The surface we are looking at is a stretch of strands and neighboring loops on a PASTA domain-containing protein from Nocardioides. It mixes small, hydrophobic and charged residues, and the binder that covers it is a nanobody of 114 residues.

Here is the target: MRRLAGLVLALTTTGVLMAGCGDPKVSPEEGAEGTAASRAEVEEAVREVADVARGAGLEVGRLTGGWSVCTPEPPSLEYDAGGGGDPGDLSPAAMVAKVTDALEAAGWKVENAGTDPRPYGVLTRGDLRASVGVSRRYPGQVTVGVVGPCVDTTNEQDDLLGETYDVPLD

And here is the starting nanobody: QVQLVETGGGLVQPGGSLRLSCTASGFIGFNYSFTWYRQAPGKQRELVAVINVLFGTTNYTDSVRGRFTISRDNTKNMVYLQMNSLKPEDTAVYYCNVNGGKSWGQGTQVTVSS

In silico complex, binder last:
Amino acid sequence: MRRLAGLVLALTTTGVLMAGCGDPKVSPEEGAEGTAASRAEVEEAVREVADVARGAGLEVGRLTGGWSVCTPEPPSLEYDAGGGGDPGDLSPAAMVAKVTDALEAAGWKVENAGTDPRPYGVLTRGDLRASVGVSRRYPGQVTVGVVGPCVDTTNEQDDLLGETYDVPLD
Amino acid sequence: QVQLVETGGGLVQPGGSLRLSCTASGFIGFNYSFTWYRQAPGKQRELVAVINVLFGTTNYTDSVRGRFTISRDNTKNMVYLQMNSLKPEDTAVYYCNVNGGKSWGQGTQVTVSS
């Protein structure tokens, strides 16, 4: 656990950088490091999730990732990556349940699962959150994804927004 | 190329409600976020609301929290902004966006005035 303000500083006369509503909590360099680390962690995890899903029979072909605003004030971003595809001979609901169970067997903790309004499973492992669900965009397909924690940033990380990354399966 | 079309703006009295809609096309993938921004004359565009499509989580800038609700309908690739308890300071052109990208629509004007 790092403290940017380091208590110290403030003490020489000028004010301490206060973590107020809206003020950044990190330096630009810390934001760059934190975002890079989170992306790497999420991309590794989503490849594992995709492998588990494929083992359950879900056709997962392409994984993509990107940044989203987590909080605007103070600024933070989250990285998520995912994909999906055809559930084969299973209904989407059955495939969601099967993949959720397979992820639990692979060490993820099921936090919530259900069918209302659509089949889903939400799981956690450490600071990562995984999702299994039915695609709203591609009818009949099942999705899997992973999102990392909110990463404190400055506006210097805003250039990350709008980029879409391929996440290779391996 | 990403294309964004905003609708639903108009003139409304303080305390009134409007529902904005955004249709998005030309983007790829299963995971993405939609955002609503607004821009009042002479001011910078500011984020209003965000929804993560994969997890359904939402967040809002403080000035609209509790009054505005972002939601989506994947069947039509539509995102909504329900705006309640509108105030004159909500007057702006409202824009939607996908993943914070550089493509923008024309926006939809919201005017809150007596």
């Amino acid at each position: 656990m790092r403290r940017l303000a380091g208590l110290v500083l403030a003490l020489t006369t000028t004010g301490v950088l206060m973590a107020g509503c809206g003020d950044p909590k990190v330096s630009p360099e810390e934001g760059a490091e934190g975002t890079a680390a989170s992306r790497a962690e999420v991309e590794e995890a989503v490849r594992e999730v995709a492998d588990v899903a494929r083992g359950a029979g879900l056709e997962v072909g392409r994984l993509t990732g990107g940044w989203s605003v987590c909080t605007p004030e103070p600024p933070s971003l989250e990285y998520d990556a995912g994909g999906g595809g055809d559930p084969g001979d299973l209904s989407p609901a059955a495939m969601v349940a099967k993949v959720t169970d397979a992820l639990e067997a692979a060490g993820w903790k099921v936090e919530n699962a259900g069918t209302d309004p659509r089949p889903y499973g939400v799981l956690t492992r450490g600071d990562l959150r995984a999702s299994v669900g039915v695609s709203r965009r591609y009818p009949g397909q099942v999705t899997v994804g992973v999102v990392g924690p909110c990463v404190d940033t400055t506006n210097e990380q805003d250039d990350l927004l709008g980029e879409t990354y391929d996440v290779p399966l391996d | 190329q990403v294309q964004l079309v905003e609708t639903g703006g108009g003139l409304v009295q303080p305390g009134g409600s409007l529902r904005l809609s955004c249709t998005a096309s030309g983007f790829i993938g299963f995971n993405y976020s939609f955002t609503w921004y607004r821009q009042a004359p002479g001011k910078q565009r500011e984020l209003v609301a965000v929804i993560n499509v994969l997890f359904g989580t939402t967040n809002y800038t403080d000035s609209v929290r509790g009054r505005f609700t972002i939601s989506r309908d994947n069947t039509k690739n539509m995102v909504y902004l329900q705006m309640n308890s509108l105030k004159p300071e909500d007057t702006a052109v409202y824009y939607c966006n996908v993943n914070g990208g550089k493509s923008w629509g024309q926006g939809t004007q919201v005017t809150v005035s007596s």

Numbering runs sequentially along each chain, without an antibody scheme. Every structure and binding effect you will meet is a computed prediction, and none has been measured.

At the outset, the binder's CDR1 loop lays F27 against target R137 and F30 against target G83, G84 and Y138. CDR2 reaches target D80, C70 and R129, while CDR3 meets the backbone of target G162. We build each candidate on the best design so far and compare the two, keeping substitutions only when the candidate comes out ahead.

If we edit the binder by I28T/F30W/G101N, it is predicted to bind about as strongly. The tryptophan trades the phenylalanine's patch around target Y138 for one around A81 and G145, with a hydrogen bond to the G82 backbone. The other two positions only graze the target, before and after. It may be an even exchange, and we keep the starting design.

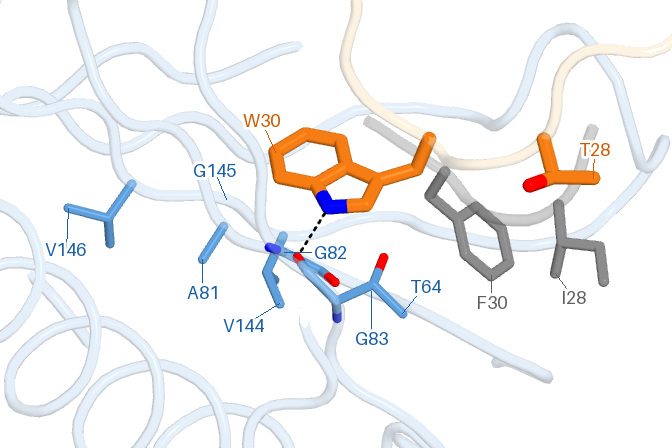
F30W and I28T near target T64, A81, G82 and G145, with old side chains in gray, new ones in orange and target residues in blue. Only one of the repeated predictions is pictured each time, with dashes for its possible hydrogen bonds; the text follows the consensus of the predictions, so the two can differ.

With F30Q/N59D/N99L, predicted binding worsens sharply. The original residues supply aromatic packing and hydrogen bonds to the backbone of target C70 and G162. The candidate cannot be placed reliably on the target, so we cannot tell which substitution does the harm.

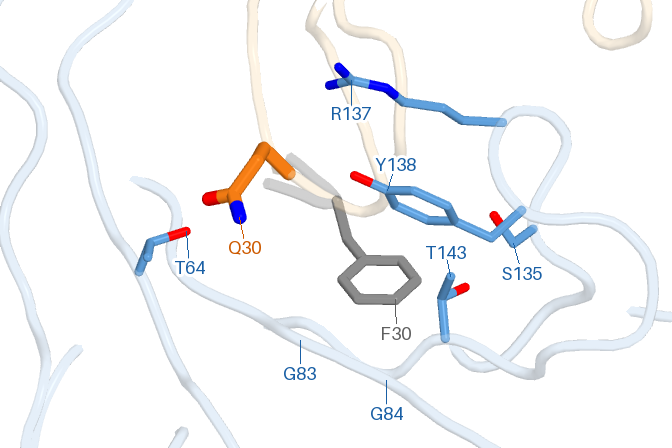
F30Q, laid onto the earlier pose, beside target G83, G84 and Y138.

G29R/G100D strengthens binding in the prediction. Where glycine offered almost nothing, binder R29 lies against target G66, hydrogen-bonds to S68 and the W67 backbone, and forms a salt bridge with D80. Arginine suits such a spot, with its long reach and a positive tip rich in hydrogen-bond donors. In CDR3, D100 makes a backbone hydrogen bond with target G162. The pose also shifts, moving binder F30 from target Y138 toward G145 and bonding binder S33 to the backbone of target V69. We carry both substitutions forward.

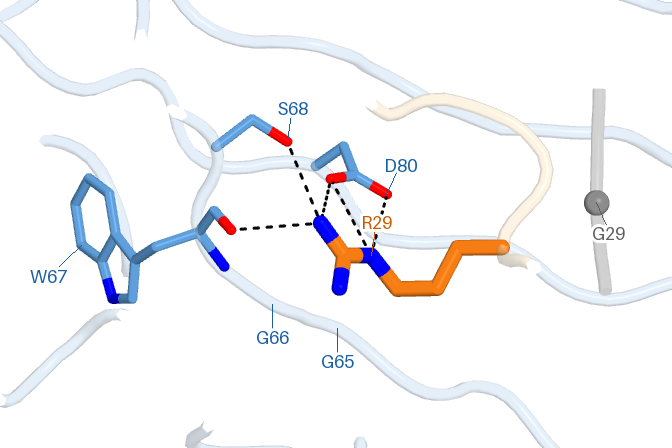
G29R with target G66, W67, S68 and D80, the old binder laid onto the new pose.

The F27P/K102G candidate is expected to associate far less readily than the best design so far. Proline still rests on target R137, but glycine gives up the lysine's packing and hydrogen bond at target G162, and binder S33 and T35 lose hold of target V69. Both new residues alter backbone flexibility, so loop shape may also matter.

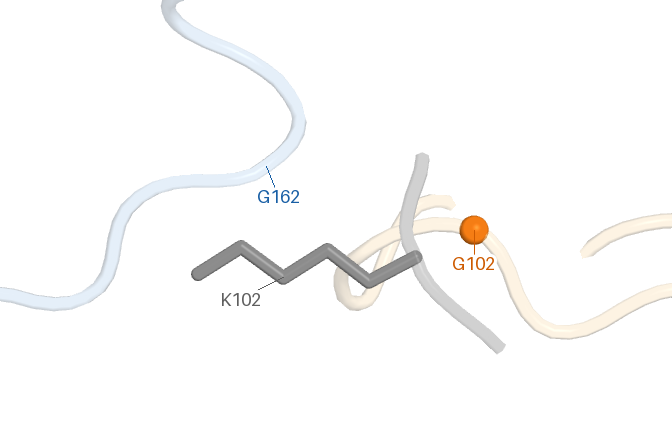
K102G beside target G162.

If we make R29G/L54N, the binder is expected to bind much less strongly. No dependable pose emerges. Binder L54 only brushes target S131 and V147, so removing the arginine's network around target D80 is the likelier cause.

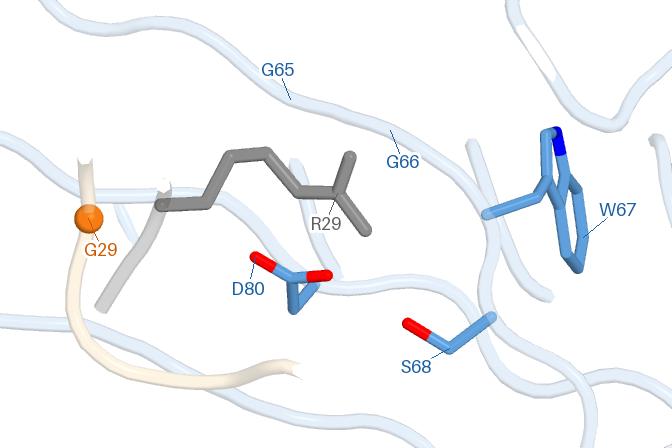
R29G, laid onto the earlier pose, with target G66, W67, S68 and D80.

Modelled binding with F27L/R29Y falls steeply. Leucine keeps little of the phenylalanine's contact with target R137, and tyrosine merely skims target T64, leaving the arginine's partners behind. Bulk alone apparently cannot stand in for charge and hydrogen bonding at binder position 29.

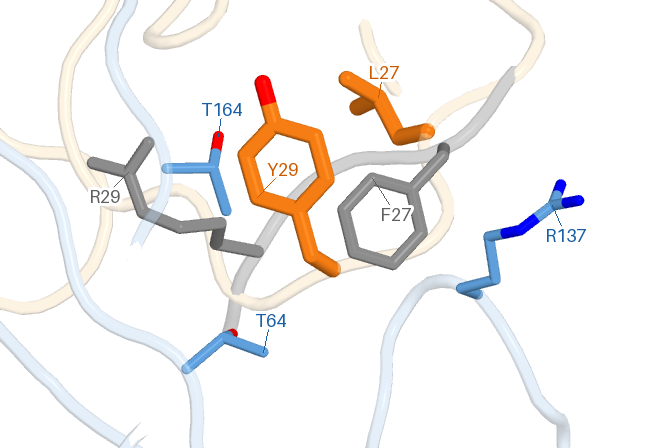
R29Y and F27L with target T64 and R137, the old binder laid onto the new pose.

F27S/S33A/N59M greatly weakens predicted binding. It removes the ring that rests on target R137, the hydroxyl that bonds to the V69 backbone and the amide at the C70 backbone. With no trustworthy pose, we cannot separate these losses.

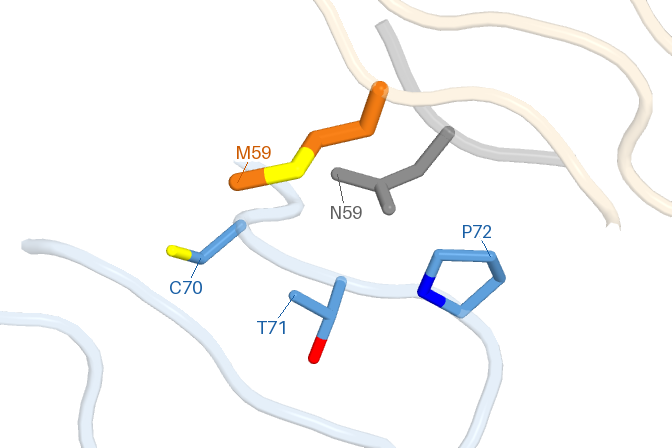
N59M beside target C70, T71 and P72.

The R29G/F55Y candidate is computed to associate far less readily, and its placement is uncertain. Binder F55 lies against target R129, and tyrosine would preserve its ring. Because the arginine at binder position 29 goes too, we learn little about the added hydroxyl.

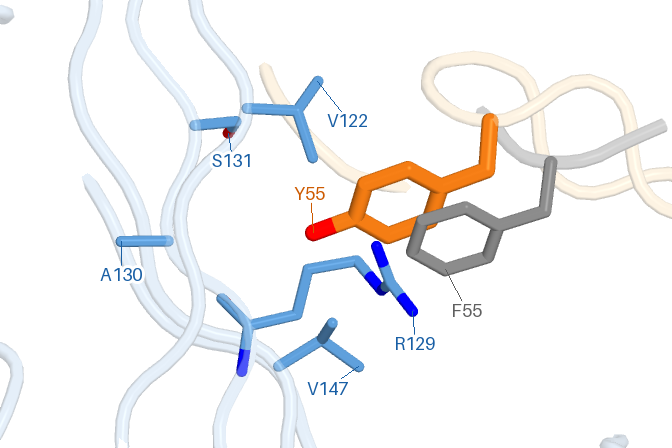
F55Y among target V122, R129, S131 and V147.

If we edit CDR3 by D100L/G101K, the binder is predicted to bind more strongly. Leucine loses the backbone bond to target G162 and finds no lasting partner, while lysine only approaches target D158, D159 and L161. Its positive charge may suit that acidic corner, and binder N99 gains a hydrogen bond to the backbone of target V69, but the contacts explain the gain only partly. We keep both substitutions.

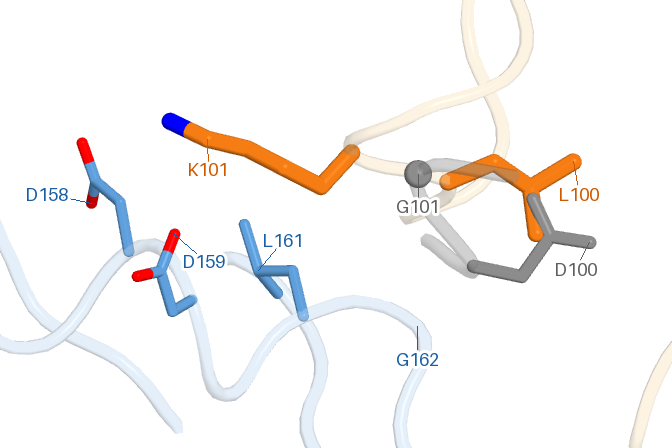
G101K and D100L near target D158, D159, L161 and G162.

With S33G/T35S, predicted binding worsens. Glycine lacks the hydroxyl that bonds to the backbone of target V69, and serine lacks the threonine methyl that probably helps pack against that valine. Binder N99 also loses its bond there, so these small trims seem to loosen a shared hold on target V69.

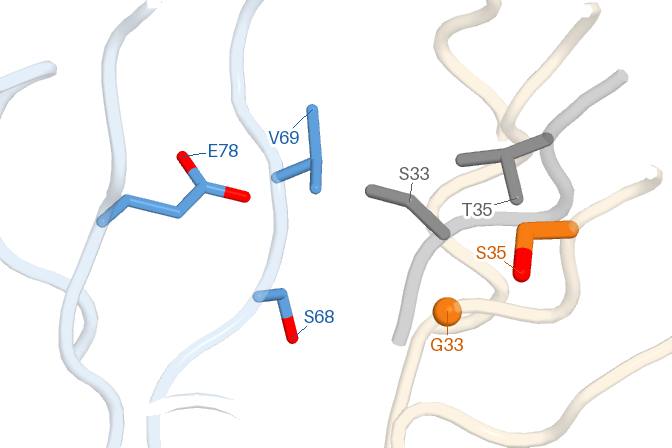
S33G and T35S with target S68, V69 and E78.

N52A/N59Y weakens modelled binding by a wide margin. Alanine cannot keep the asparagine's hydrogen bond to target E78. Tyrosine stays against target T71 but bonds to the backbone of E73 instead of C70, and binder T35 and V50 come away from target V69. The new contacts apparently do not repay those lost.

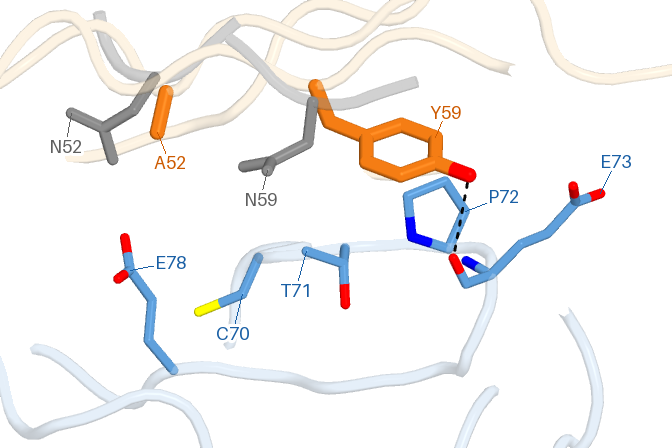
N59Y and N52A with target C70, T71, E73 and E78.

The F27Y/N31Y/L100D candidate is expected to associate more readily than the best design so far. Binder Y31 retains the asparagine's packing on target D80 and V147, and its longer side chain also lies against E78 and hydrogen-bonds to it. Binder Y27 rests on target R137 as phenylalanine did. In CDR3, the restored D100 contacts target G162, and K101 now forms a salt bridge with target D158. Either loop could account for the gain, and all three substitutions go forward.

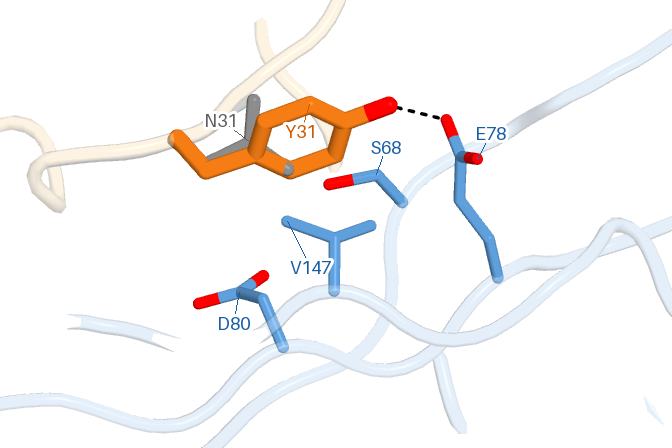
N31Y among target S68, E78, D80 and V147.

If we now make R29G/D100G, predicted binding is much weaker. Glycine 29 holds none of the arginine's partners, glycine 100 scarcely reaches target G162, and binder K101 loses its salt bridge to target D158. Every candidate that gives up R29 has fared badly, which suggests an anchor, although it never changes alone.

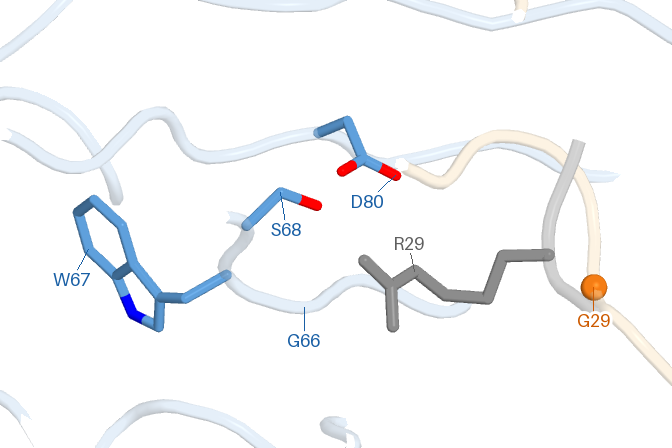
R29G facing target G66, W67, S68 and D80.

Computed binding with Y31N/K101T declines. Asparagine still meets target D80 and V147, and threonine still meets L161, but the contacts with target E78 and the salt bridge to D158 are gone. Since much of the packing survives, the polar interactions probably matter, in shares we cannot assign.

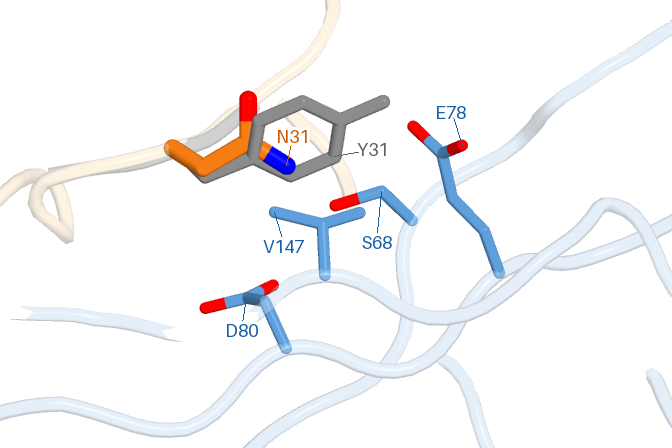
Y31N among target S68, E78, D80 and V147.

Y32W/N99T is predicted to weaken binding severely. Tryptophan gains packing on target R136, where the old tyrosine only grazed S68. Threonine, however, keeps just the contact with target S68, losing the asparagine's hydrogen bonds to S68, V69 and G162. A shorter, branched side chain may be unable to tie those parts of the target together.

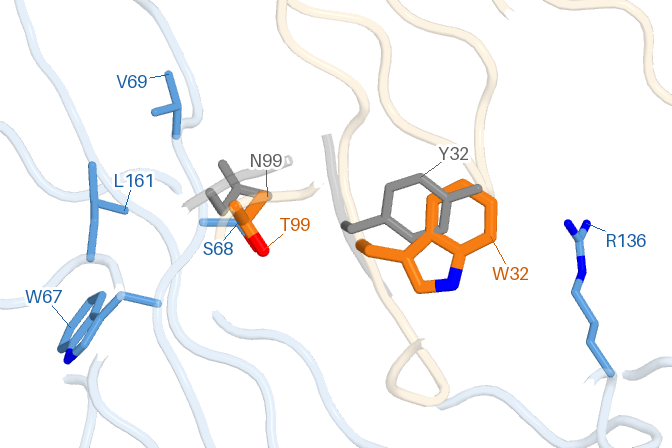
N99T and Y32W with target S68, V69, R136 and L161.

The Y32W/S33N/D100T candidate associates far less readily in the prediction. This time tryptophan finds no stable contact, and threonine largely withdraws from target G162. Binder N33 keeps the bond to target V69 and adds contacts with S68 and E78, yet binder R29 loses its hydrogen bonds to target W67 and S68. Perhaps the larger residue at position 33 gains at the arginine's expense.

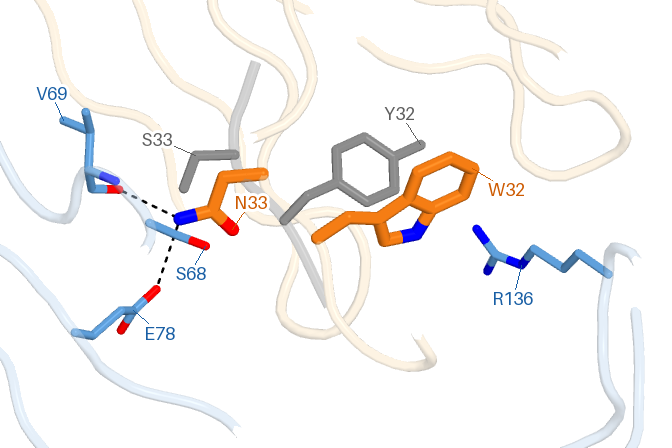
S33N and Y32W with target S68, V69, E78 and R136.

If we introduce T35D/N59I, the binder is expected to bind much less strongly. Aspartate puts a charge where threonine meets the hydrophobic target V69, which is plausibly costly, and isoleucine replaces a polar amide beside target T71 and P72. The pose is too uncertain to check either effect.

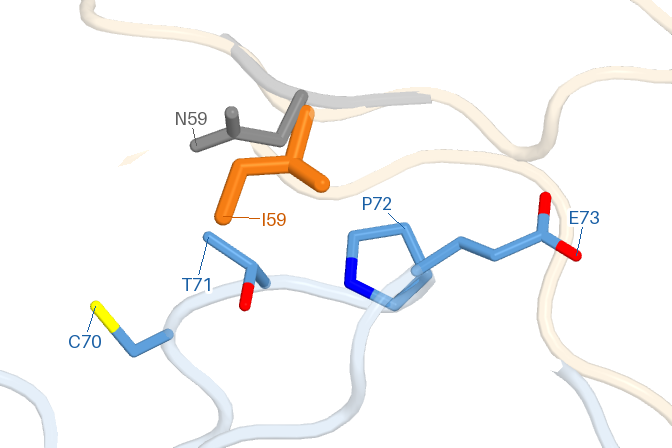
N59I, laid onto the earlier pose, beside target C70, T71, P72 and E73.

With T35Y/F55Q, modelled binding drops heavily. Tyrosine keeps contact with target V69 and even bonds to its backbone, while glutamine stays against target R129. But binder S33 and V50 lose their hold on target V69, and binder N99 its packing on target S68. The large ring may crowd its neighbors, though losing the phenylalanine could also contribute.

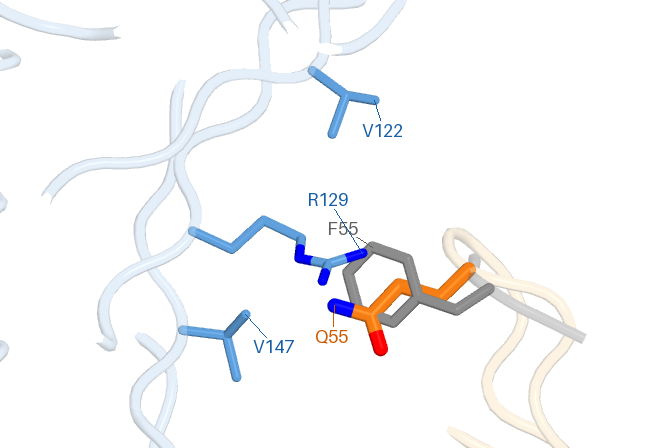
F55Q with target V122, R129 and V147.

The best design overall is therefore the one we reach with F27Y/N31Y/L100D. Relative to the start it carries F27Y/G29R/N31Y/G100D/G101K, and it is predicted to bind far better, with moderate confidence in the modelled interface.

Here is its sequence: QVQLVETGGGLVQPGGSLRLSCTASGYIRFYYSFTWYRQAPGKQRELVAVINVLFGTTNYTDSVRGRFTISRDNTKNMVYLQMNSLKPEDTAVYYCNVNDKKSWGQGTQVTVSS

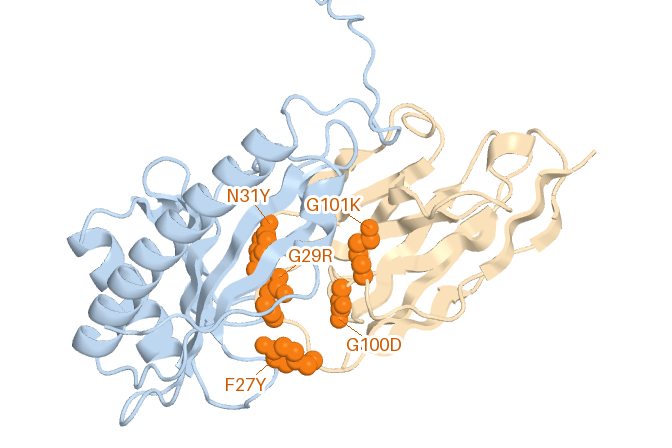
The whole final complex, with the target in pale blue, the binder in pale orange and the side chains that differ from the start as orange spheres.

So what does this target want from a binder? In CDR1, the predictions favor an arginine at position 29 to engage target W67, S68 and D80, a tyrosine at 31 to reach target E78, and aromatic rings at 27 and 30. Around target V69 they favor compact hydrogen-bonding residues, namely binder S33, T35 and N99. In CDR2 they support keeping N52 by target E78, F55 on target R129 and N59 by target T71. In CDR3 they favor a lysine at 101 facing target D158, with aspartate beside it in the best design, although the evidence at position 100 is mixed.

Because the substitutions come in groups, these preferences are inferences. The predictions argue against removing the arginine, against shrinking, enlarging or charging the binder residues around target V69, and against accepting a new contact that displaces those its neighbors already make.